# Fitting a nanobody to an iron-sulfur protein

How does a binder grip a surface made of acidic side chains, exposed loop backbone and scattered hydrophobic groups? Covering the hydrophobic groups is favorable, but each polar atom stripped of water needs a new partner. That is the problem posed by our target, a 2Fe-2S iron-sulfur cluster binding domain-containing protein from Pseudomonadota.

Target sequence: MARMTVVDRDGKEHAIDAKPGMKLMEILRELDYGVAAICGGLCSCATCHVFIDEAWVARVPKKQSDEQDLLNELPDYQPATSRLSCQVDFTEALDGLKVTIAADT

Starting nanobody (VHH): QVQLQESGGGLVQPGGSLRLSCAASGFDFGRYFMYWVRQAPEKGLEWVSTITGKGRVTYYKDSVKGRFTVSRDNAKNTLYLQMNSLKPEDAAQYYCARLSKKYGLELYRGQGTQVTVSS

The predicted pose of the binder on its target:
Amino acid sequence: MARMTVVDRDGKEHAIDAKPGMKLMEILRELDYGVAAICGGLCSCATCHVFIDEAWVARVPKKQSDEQDLLNELPDYQPATSRLSCQVDFTEALDGLKVTIAADT
Amino acid sequence: QVQLQESGGGLVQPGGSLRLSCAASGFDFGRYFMYWVRQAPEKGLEWVSTITGKGRVTYYKDSVKGRFTVSRDNAKNTLYLQMNSLKPEDAAQYYCARLSKKYGLELYRGQGTQVTVSS
């Protein structure tokens, strides 16, 4: 089990435990305050949008072009921190990860 | 307050066409991605299509790609779904939707419009 801090849309921090080896979106969609992920992780809806804490951005895999294309359409896109959580593998290297749930698409 | 009203459903034969409309009010329509979702009896809500706020980019569930076209007219606050080559498996209650700001797991949606496909 690895640990994660999730900041909800009201700014409240939640400490959770999650099993490595799945997409970050799959973890976040199970939370009451998490992401909708309405397309099921197909990089086709942006409802899994999160901000990766700046201390962690260098440890996540680089964005691919289809993720970047969808992110570019978001009015709250932040180049340094925005990710689609369906495109981020939650690995043991991300133990302690901090993410913030984005509100709008 | 956010309001969405779907219309344009009906009964068609396989291979037929329908055009759904969604009238939106109570928010700055052109700033938001819009979605079409559908629900068949005893099934969960299924994502069908996404369109970006300005309408620049569209996405489709694989089973409808090439048959359905989502569009929007931001001057009229209206979302559309053109459905061609309809199949029995497309029969469902169709909803237009916007992501809820406060509840990331919830969508604002209307009452829906019924699409029935039968020979």
């Amino acid at each position: 089990m690895a640990r994660m801090t999730v900041v909800d849309r009201d700014g409240k921090e939640h400490a959770i435990d999650a099993k490595p080896g799945m997409k970050l979106m799959e973890i976040l969609r199970e939370l009451d305050y998490g992401v909708a992920a309405i397309c099921g992780g197909l990089c086709s809806c942006a409802t899994c949008h999160v901000f990766i804490d700046e201390a962690w951005v260098a440890r996540v895999p680089k964005k691919q072009s289809d993720e970047q294309d969808l992110l570019n359409e978001l009015p709250d896109y932040q180049p340094a921190t925005s990710r689609l959580s369906c495109q981020v593998d939650f690995t043991e290297a991300l133990d302690g990860l901090k993410v913030t749930i984005a509100a709008d698409t | 307050q956010v309001q969405l009203q779907e219309s344009g459903g009906g009964l068609v034969q396989p291979g037929g066409s329908l055009r759904l409309s969604c009238a939106a009010s109570g928010f700055d329509f052109g700033r938001y991605f819009m979605y079409w979702v559908r629900q068949a009896p005893e099934k969960g809500l299924e994502w069908v299509s996404t369109i970006t706020g300005k309408g620049r980019v569209t996405y489709y569930k694989d089973s409808v790609k090439g048959r359905f076209t989502v569009s929007r007219d931001n001057a009229k606050n209206t979302l559309y779904l053109q459905m061609n080559s309809l199949k029995p498996e497309d029969a469902a209650q169709y909803y237009c939707a916007r992501l809820s700001k406060k509840y990331g797991l919830e969508l604002y949606r209307g009452q829906g419009t019924q699409v029935t496909v039968s020979s």

Every structure here, like every gain, loss or tie, is a computational estimate rather than a measurement. Residues are numbered sequentially along each chain, not by an antibody scheme. Each trial mutates the parent, meaning the best design so far.

## T52Y

Q: T52 in CDR2 rests against target E73. How would the binder fare with tyrosine here?

A: Likely far worse than the parent. No reliable bound structure emerges, perhaps because the ring cannot fit threonine's space.

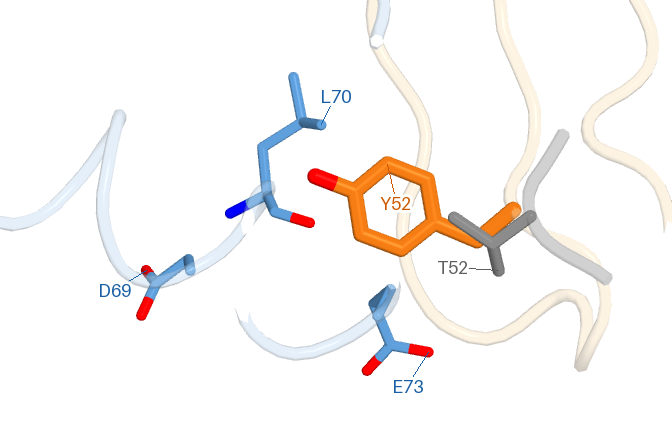
T52Y near target D69, L70 and E73, with the old side chain gray, the new one orange and target residues blue. Only one of the repeated predictions is pictured each time, with dashes for its possible hydrogen bonds; the text counts only contacts that most of the models share.

## F33Q and Y59F

Q: F33 in CDR1 touches target A46, L70, E73, L74 and T105, and Y59 in CDR2 touches target S44 and L70. Would these mutations mature affinity?

A: No, predicted affinity collapses, and the binder's placement becomes uncertain. Losing F33's hydrophobic ring is a plausible cause, though neither mutation is isolated.

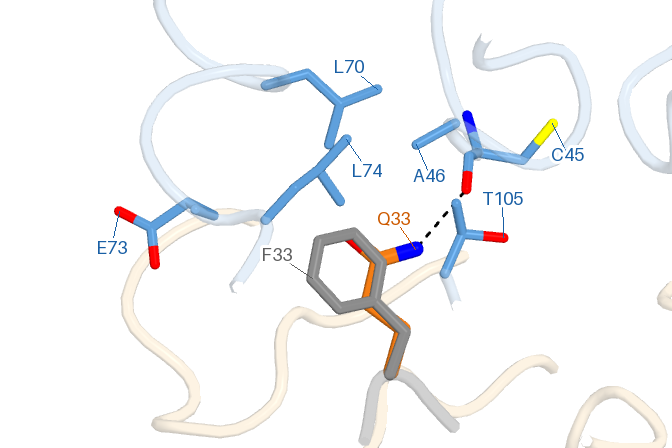
F33Q among target A46, L70, E73 and L74.

## L105S

Q: L105 in CDR3 lies against target D32. Would serine hurt binding?

A: No, likely no real effect, and the parent stays. Serine touches target A36 instead, while binder R56 stops packing against target E73. The leucine apparently adds little.

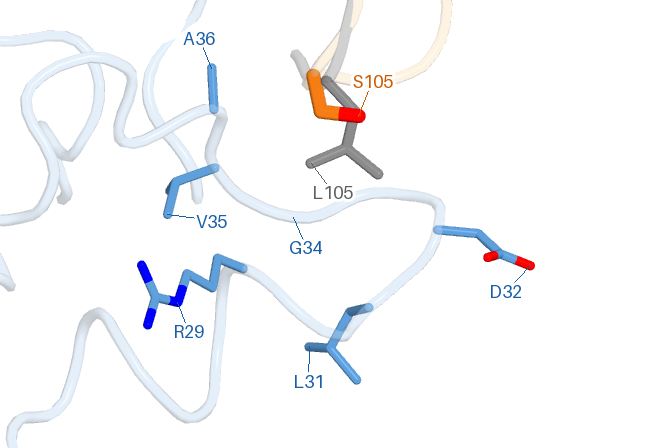
L105S beside target D32 and A36.

## R56Y

Q: R56 in CDR2 leans on target E73 and forms a salt bridge with it. How would tyrosine compare?

A: Likely worse. Tyrosine finds no lasting contact, suggesting that the charge pairing matters.

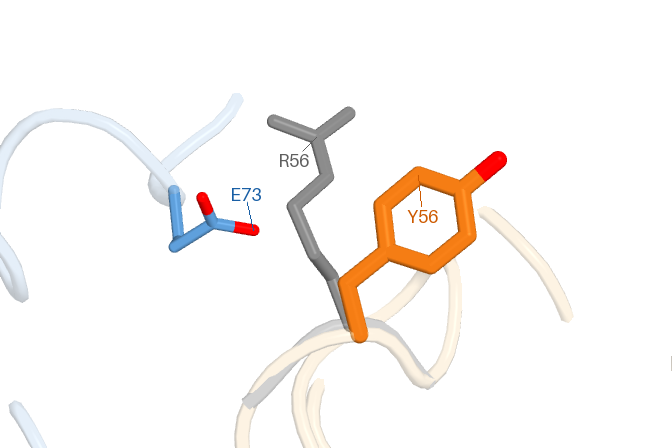
R56Y beside target E73.

## T50N

Q: T50 in CDR2 touches target S44 and C45, hydrogen-bonding to the former's backbone. Would asparagine improve affinity?

A: No, a large loss is predicted, with no dependable model of the complex. The longer, more polar amide may not fit against this loop.

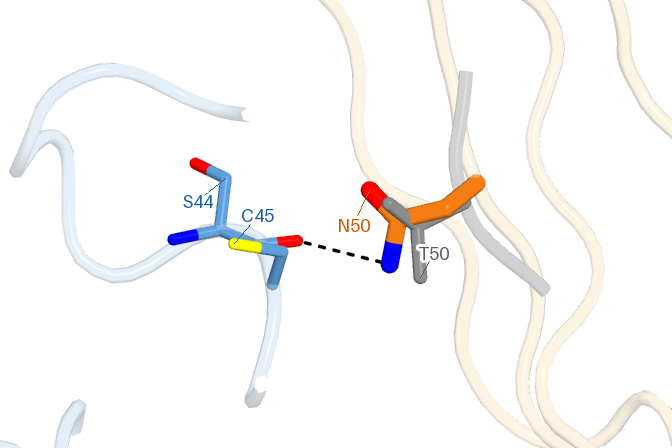
T50N beside target S44 and C45.

## F33Y and R56F

Q: Binder F33 covers the patch around target L70 and L74, and binder R56 pairs with target E73. Would these mutations hurt?

A: Yes, they are predicted to hurt badly. Binder Y33 hydrogen-bonds to the backbone of target L70, E73 and L74, and the CDR2 backbone bonds to E73. But the salt bridge disappears, as do binder Y35's bonds to target C45 and T105. The new bonds apparently cannot repay those losses.

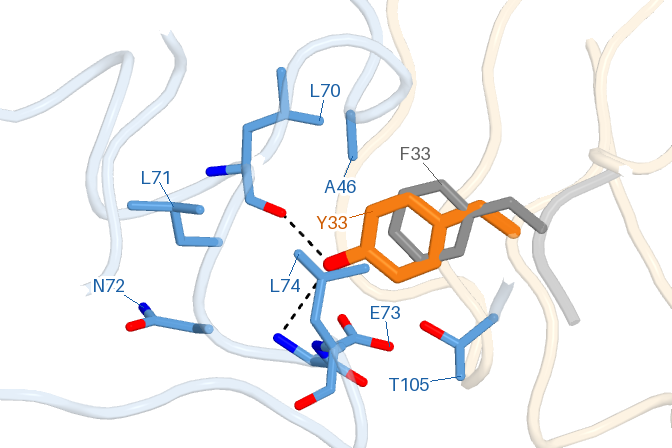
F33Y among target A46, L70, E73 and L74.

## Y103R and L105G

Q: In CDR3, Y103 has no stable contact and L105 touches target D32. How would the double mutant fare?

A: Likely better, and it becomes the parent. R103 lies against target D32 and Y33, while G105 grazes target R9, G34 and A36. Binder Y35 loses its bond to target T105, and binder R56 its packing against target E73. Positive charge near aspartate and a more flexible loop may both help, but their effects cannot be separated.

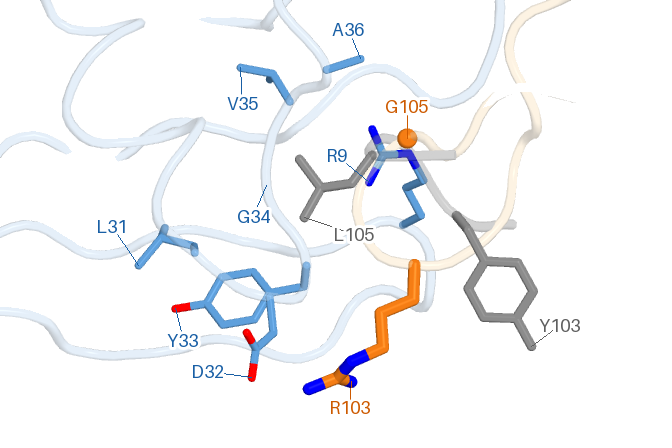
Y103R and L105G near target R9, D32, Y33 and A36.

## Y32Q and G104P

Q: Y32 in CDR1 brushes target T105, and G104 in CDR3 now shares a backbone hydrogen bond with target D32. Would this pair mature affinity?

A: No, predicted affinity erodes sharply. Q32 bonds to target D104, and P104 touches target R9 and Y33. The backbone bond is gone, possibly because proline is rigid and lacks an amide hydrogen, though either mutation could be responsible for the drop.

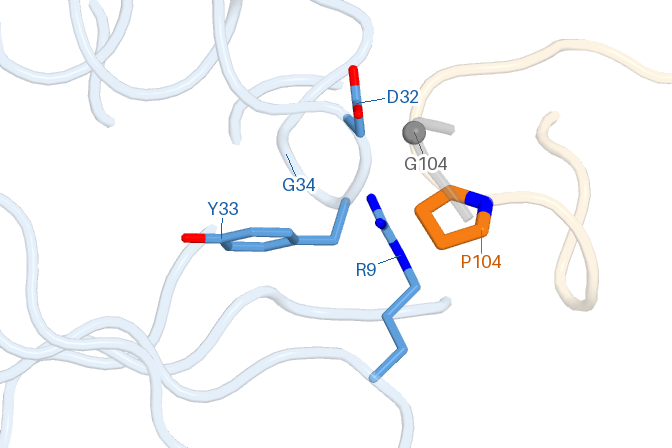
G104P near target R9, D32 and Y33.

## T50I

Q: Binder T50 bonds to the backbone of target S44 and touches target C45. Would isoleucine weaken the grip?

A: Yes, severely, by prediction, and no convincing complex forms. Since asparagine also fares badly, this position probably needs both threonine's compactness and its hydroxyl.

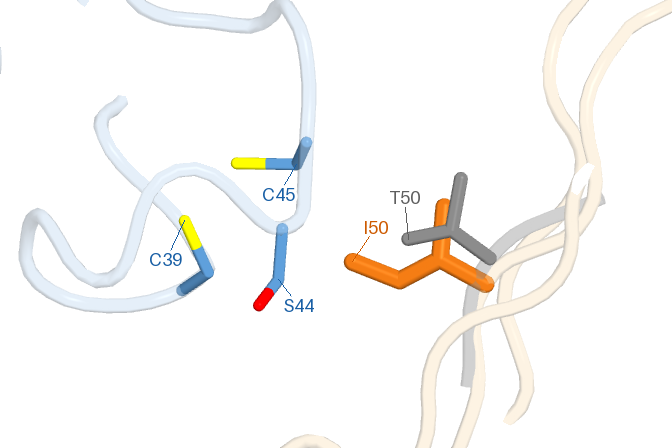
T50I near target C39, S44 and C45.

## K101N

Q: K101 in CDR3 forms a salt bridge with target D104. How would asparagine compare?

A: Likely better, so it is carried forward. N101 sits against target A103 and D104 and bonds to the latter's backbone. A short amide may be cheaper to hold in place than a flexible lysine.

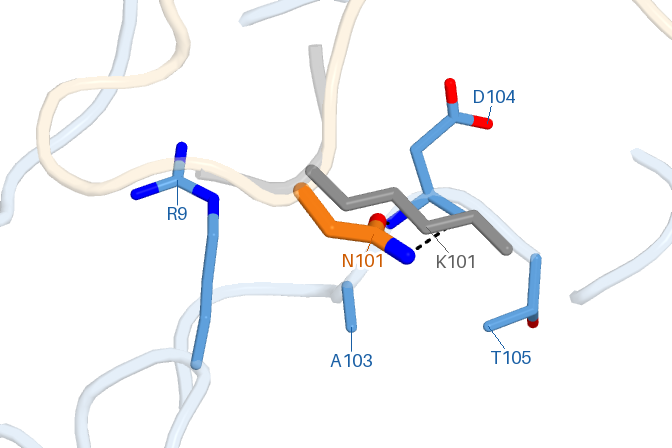
K101N beside target A103 and D104.

## G105N

Q: Binder G105 only skims target R9, G34 and A36. Is asparagine an affinity-maturing mutation here?

A: No, computed affinity falls. N105 bonds to the backbone of target L31 and D32 and touches target V35 and A36. However, binder R98 loses a salt bridge to target D104, and binder N101 and R103 lose some packing. The added side chain may displace CDR3.

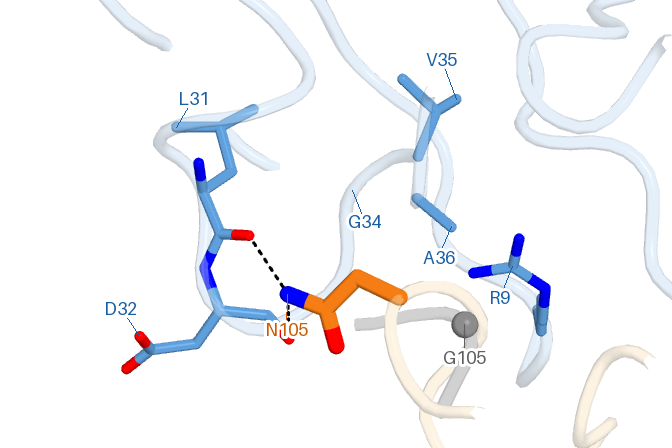
G105N near target L31, D32, V35 and A36.

## N101K and G104K

Q: Binder N101 and G104 bond to the backbone of target D104 and D32, respectively. Would two lysines hurt?

A: Yes, that is the prediction. K101 forms a salt bridge with target D76, and K104 spreads over target R29 and L31 through G34. Meanwhile binder R103 and L107 release target Y33 and I38. Undoing K101N probably costs something, and bulk at 104 may shift the loop.

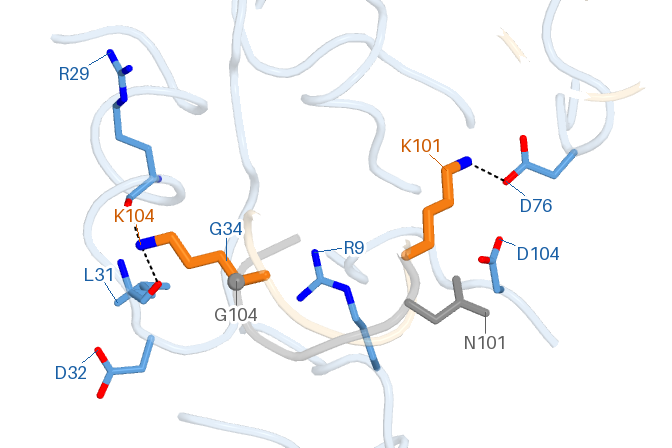
N101K and G104K near target R29, D32, D76 and D104.

## R31L

Q: R31 in CDR1 lightly touches target P75 and T105. How would leucine fare?

A: Likely worse. It keeps only a glancing contact with P75. Such faint contacts explain little, though positive charge may suit this acidic target.

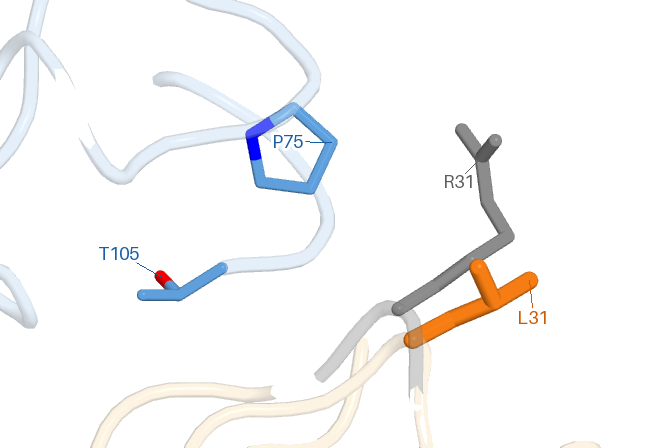
R31L near target P75 and T105.

## G104H

Q: Binder G104 bonds backbone to backbone with target D32. Would histidine raise affinity?

A: No, a decline is expected. Histidine touches D32 and bonds to its backbone, but binder R98 loses its salt bridge to target D104. As the proline and lysine trials also hint, the loop may need glycine's freedom here.

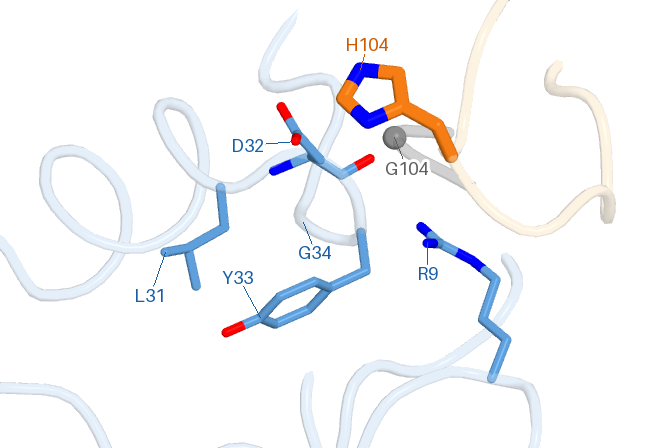
G104H beside target D32 and Y33.

## V57L

Q: V57 in CDR2 contacts target E73. Would leucine hurt binding?

A: No, it should actually help, and it joins the parent. L57 spans target D69 and E73, while binder T50 and R56 regain packing against target S44 and E73, respectively. The longer side chain plausibly seats CDR2 better along the helix.

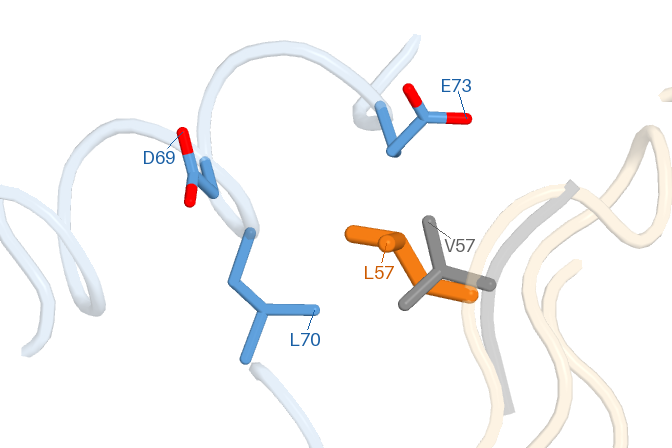
V57L against target D69, L70 and E73.

## Y59N

Q: Binder Y59 lies against target S44 and L70. How would asparagine compare?

A: Likely on par, so the parent keeps tyrosine. N59 touches target S44 and bonds to its backbone, while binder L57 picks up target L70. Together these may compensate for the missing ring.

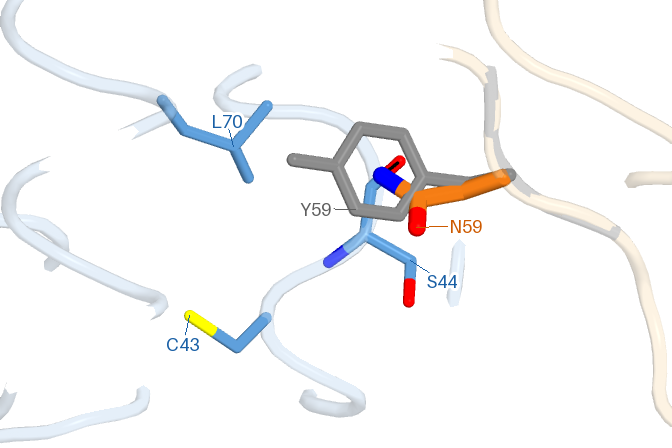
Y59N near target S44 and L70.

## R103H and G105S

Q: Binder R103 rests on target D32 and Y33, and binder G105 grazes target R9, G34 and A36. Would these mutations mature affinity?

A: No, modelled affinity drops. H103 bonds to target D10 and S105 touches target V35 and A36, but binder N101 and G104 lose their bonds to the target backbone. Either mutation may pull CDR3 out of position.

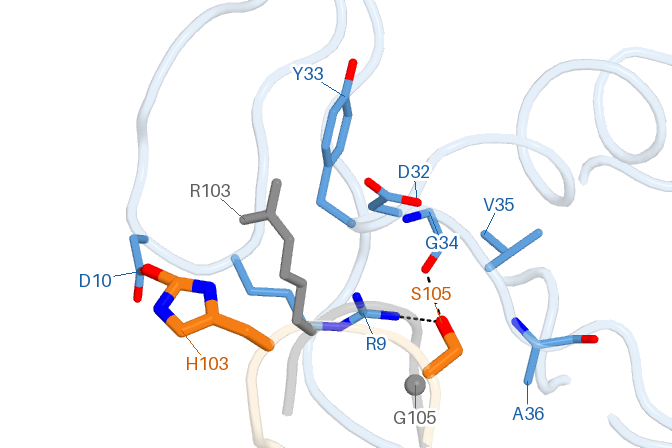
R103H and G105S near target D10, D32, V35 and A36.

## Y32E and Y35R

Q: In CDR1, Y32 now bonds to target D104, while Y35 covers target I38, C45 and T47 and bonds to C45's backbone. Would these mutations hurt?

A: Yes, a large loss is predicted. E32 merely brushes target T105. R35 keeps I38 and the backbone bond but loses its other packing, and binder T50 and N101 also shed contacts. Repulsion from target D104 and loss of a well-fitted ring could both contribute.

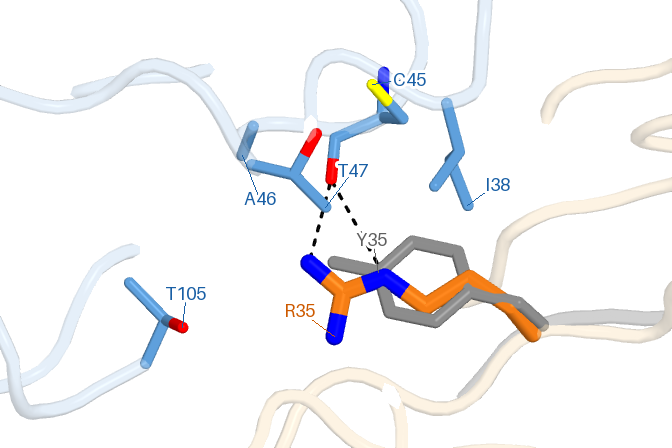
Y35R among target I38, C45 and T47.

## What this target wants

The best design carries V57L, K101N, Y103R and L105G. It is predicted to bind far better than the start, with a confidently modelled interface.

Its sequence: QVQLQESGGGLVQPGGSLRLSCAASGFDFGRYFMYWVRQAPEKGLEWVSTITGKGRLTYYKDSVKGRFTVSRDNAKNTLYLQMNSLKPEDAAQYYCARLSNKRGGELYRGQGTQVTVSS

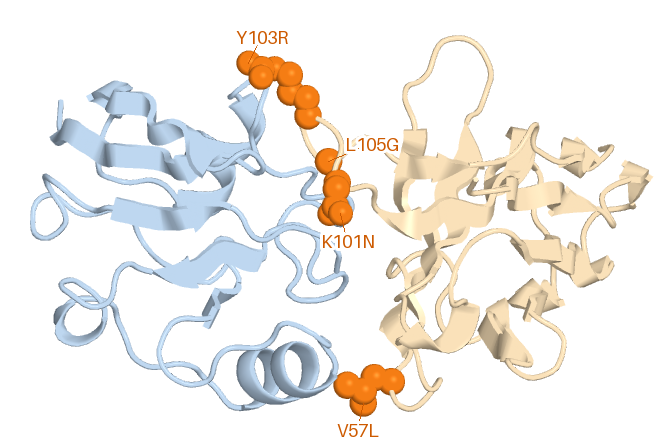
The whole final complex, with the target pale blue, the binder pale orange and side chains that differ from the start as orange spheres.

The predictions favor an aromatic core: binder F33 against target A46, L70 and L74, with binder Y35 and the unmutated framework residue W47 around target I38 and the cysteine-rich loop. In CDR2 they favor compact threonines at 50 and 52, arginine at 56 to pair with target E73, and leucine at 57 along the helix. Position 59 accepts tyrosine or asparagine.

In CDR3, the preferred pattern is a short amide at 101 for the target backbone, arginine at 103 beside target D32, and glycines at 104 and 105. The predictions argue against crowding these glycines or the CDR2 threonines, making the core more polar, or removing binder R31 or R56. On this surface, new hydrogen bonds seem to be a poor bargain when they dislodge established contacts elsewhere.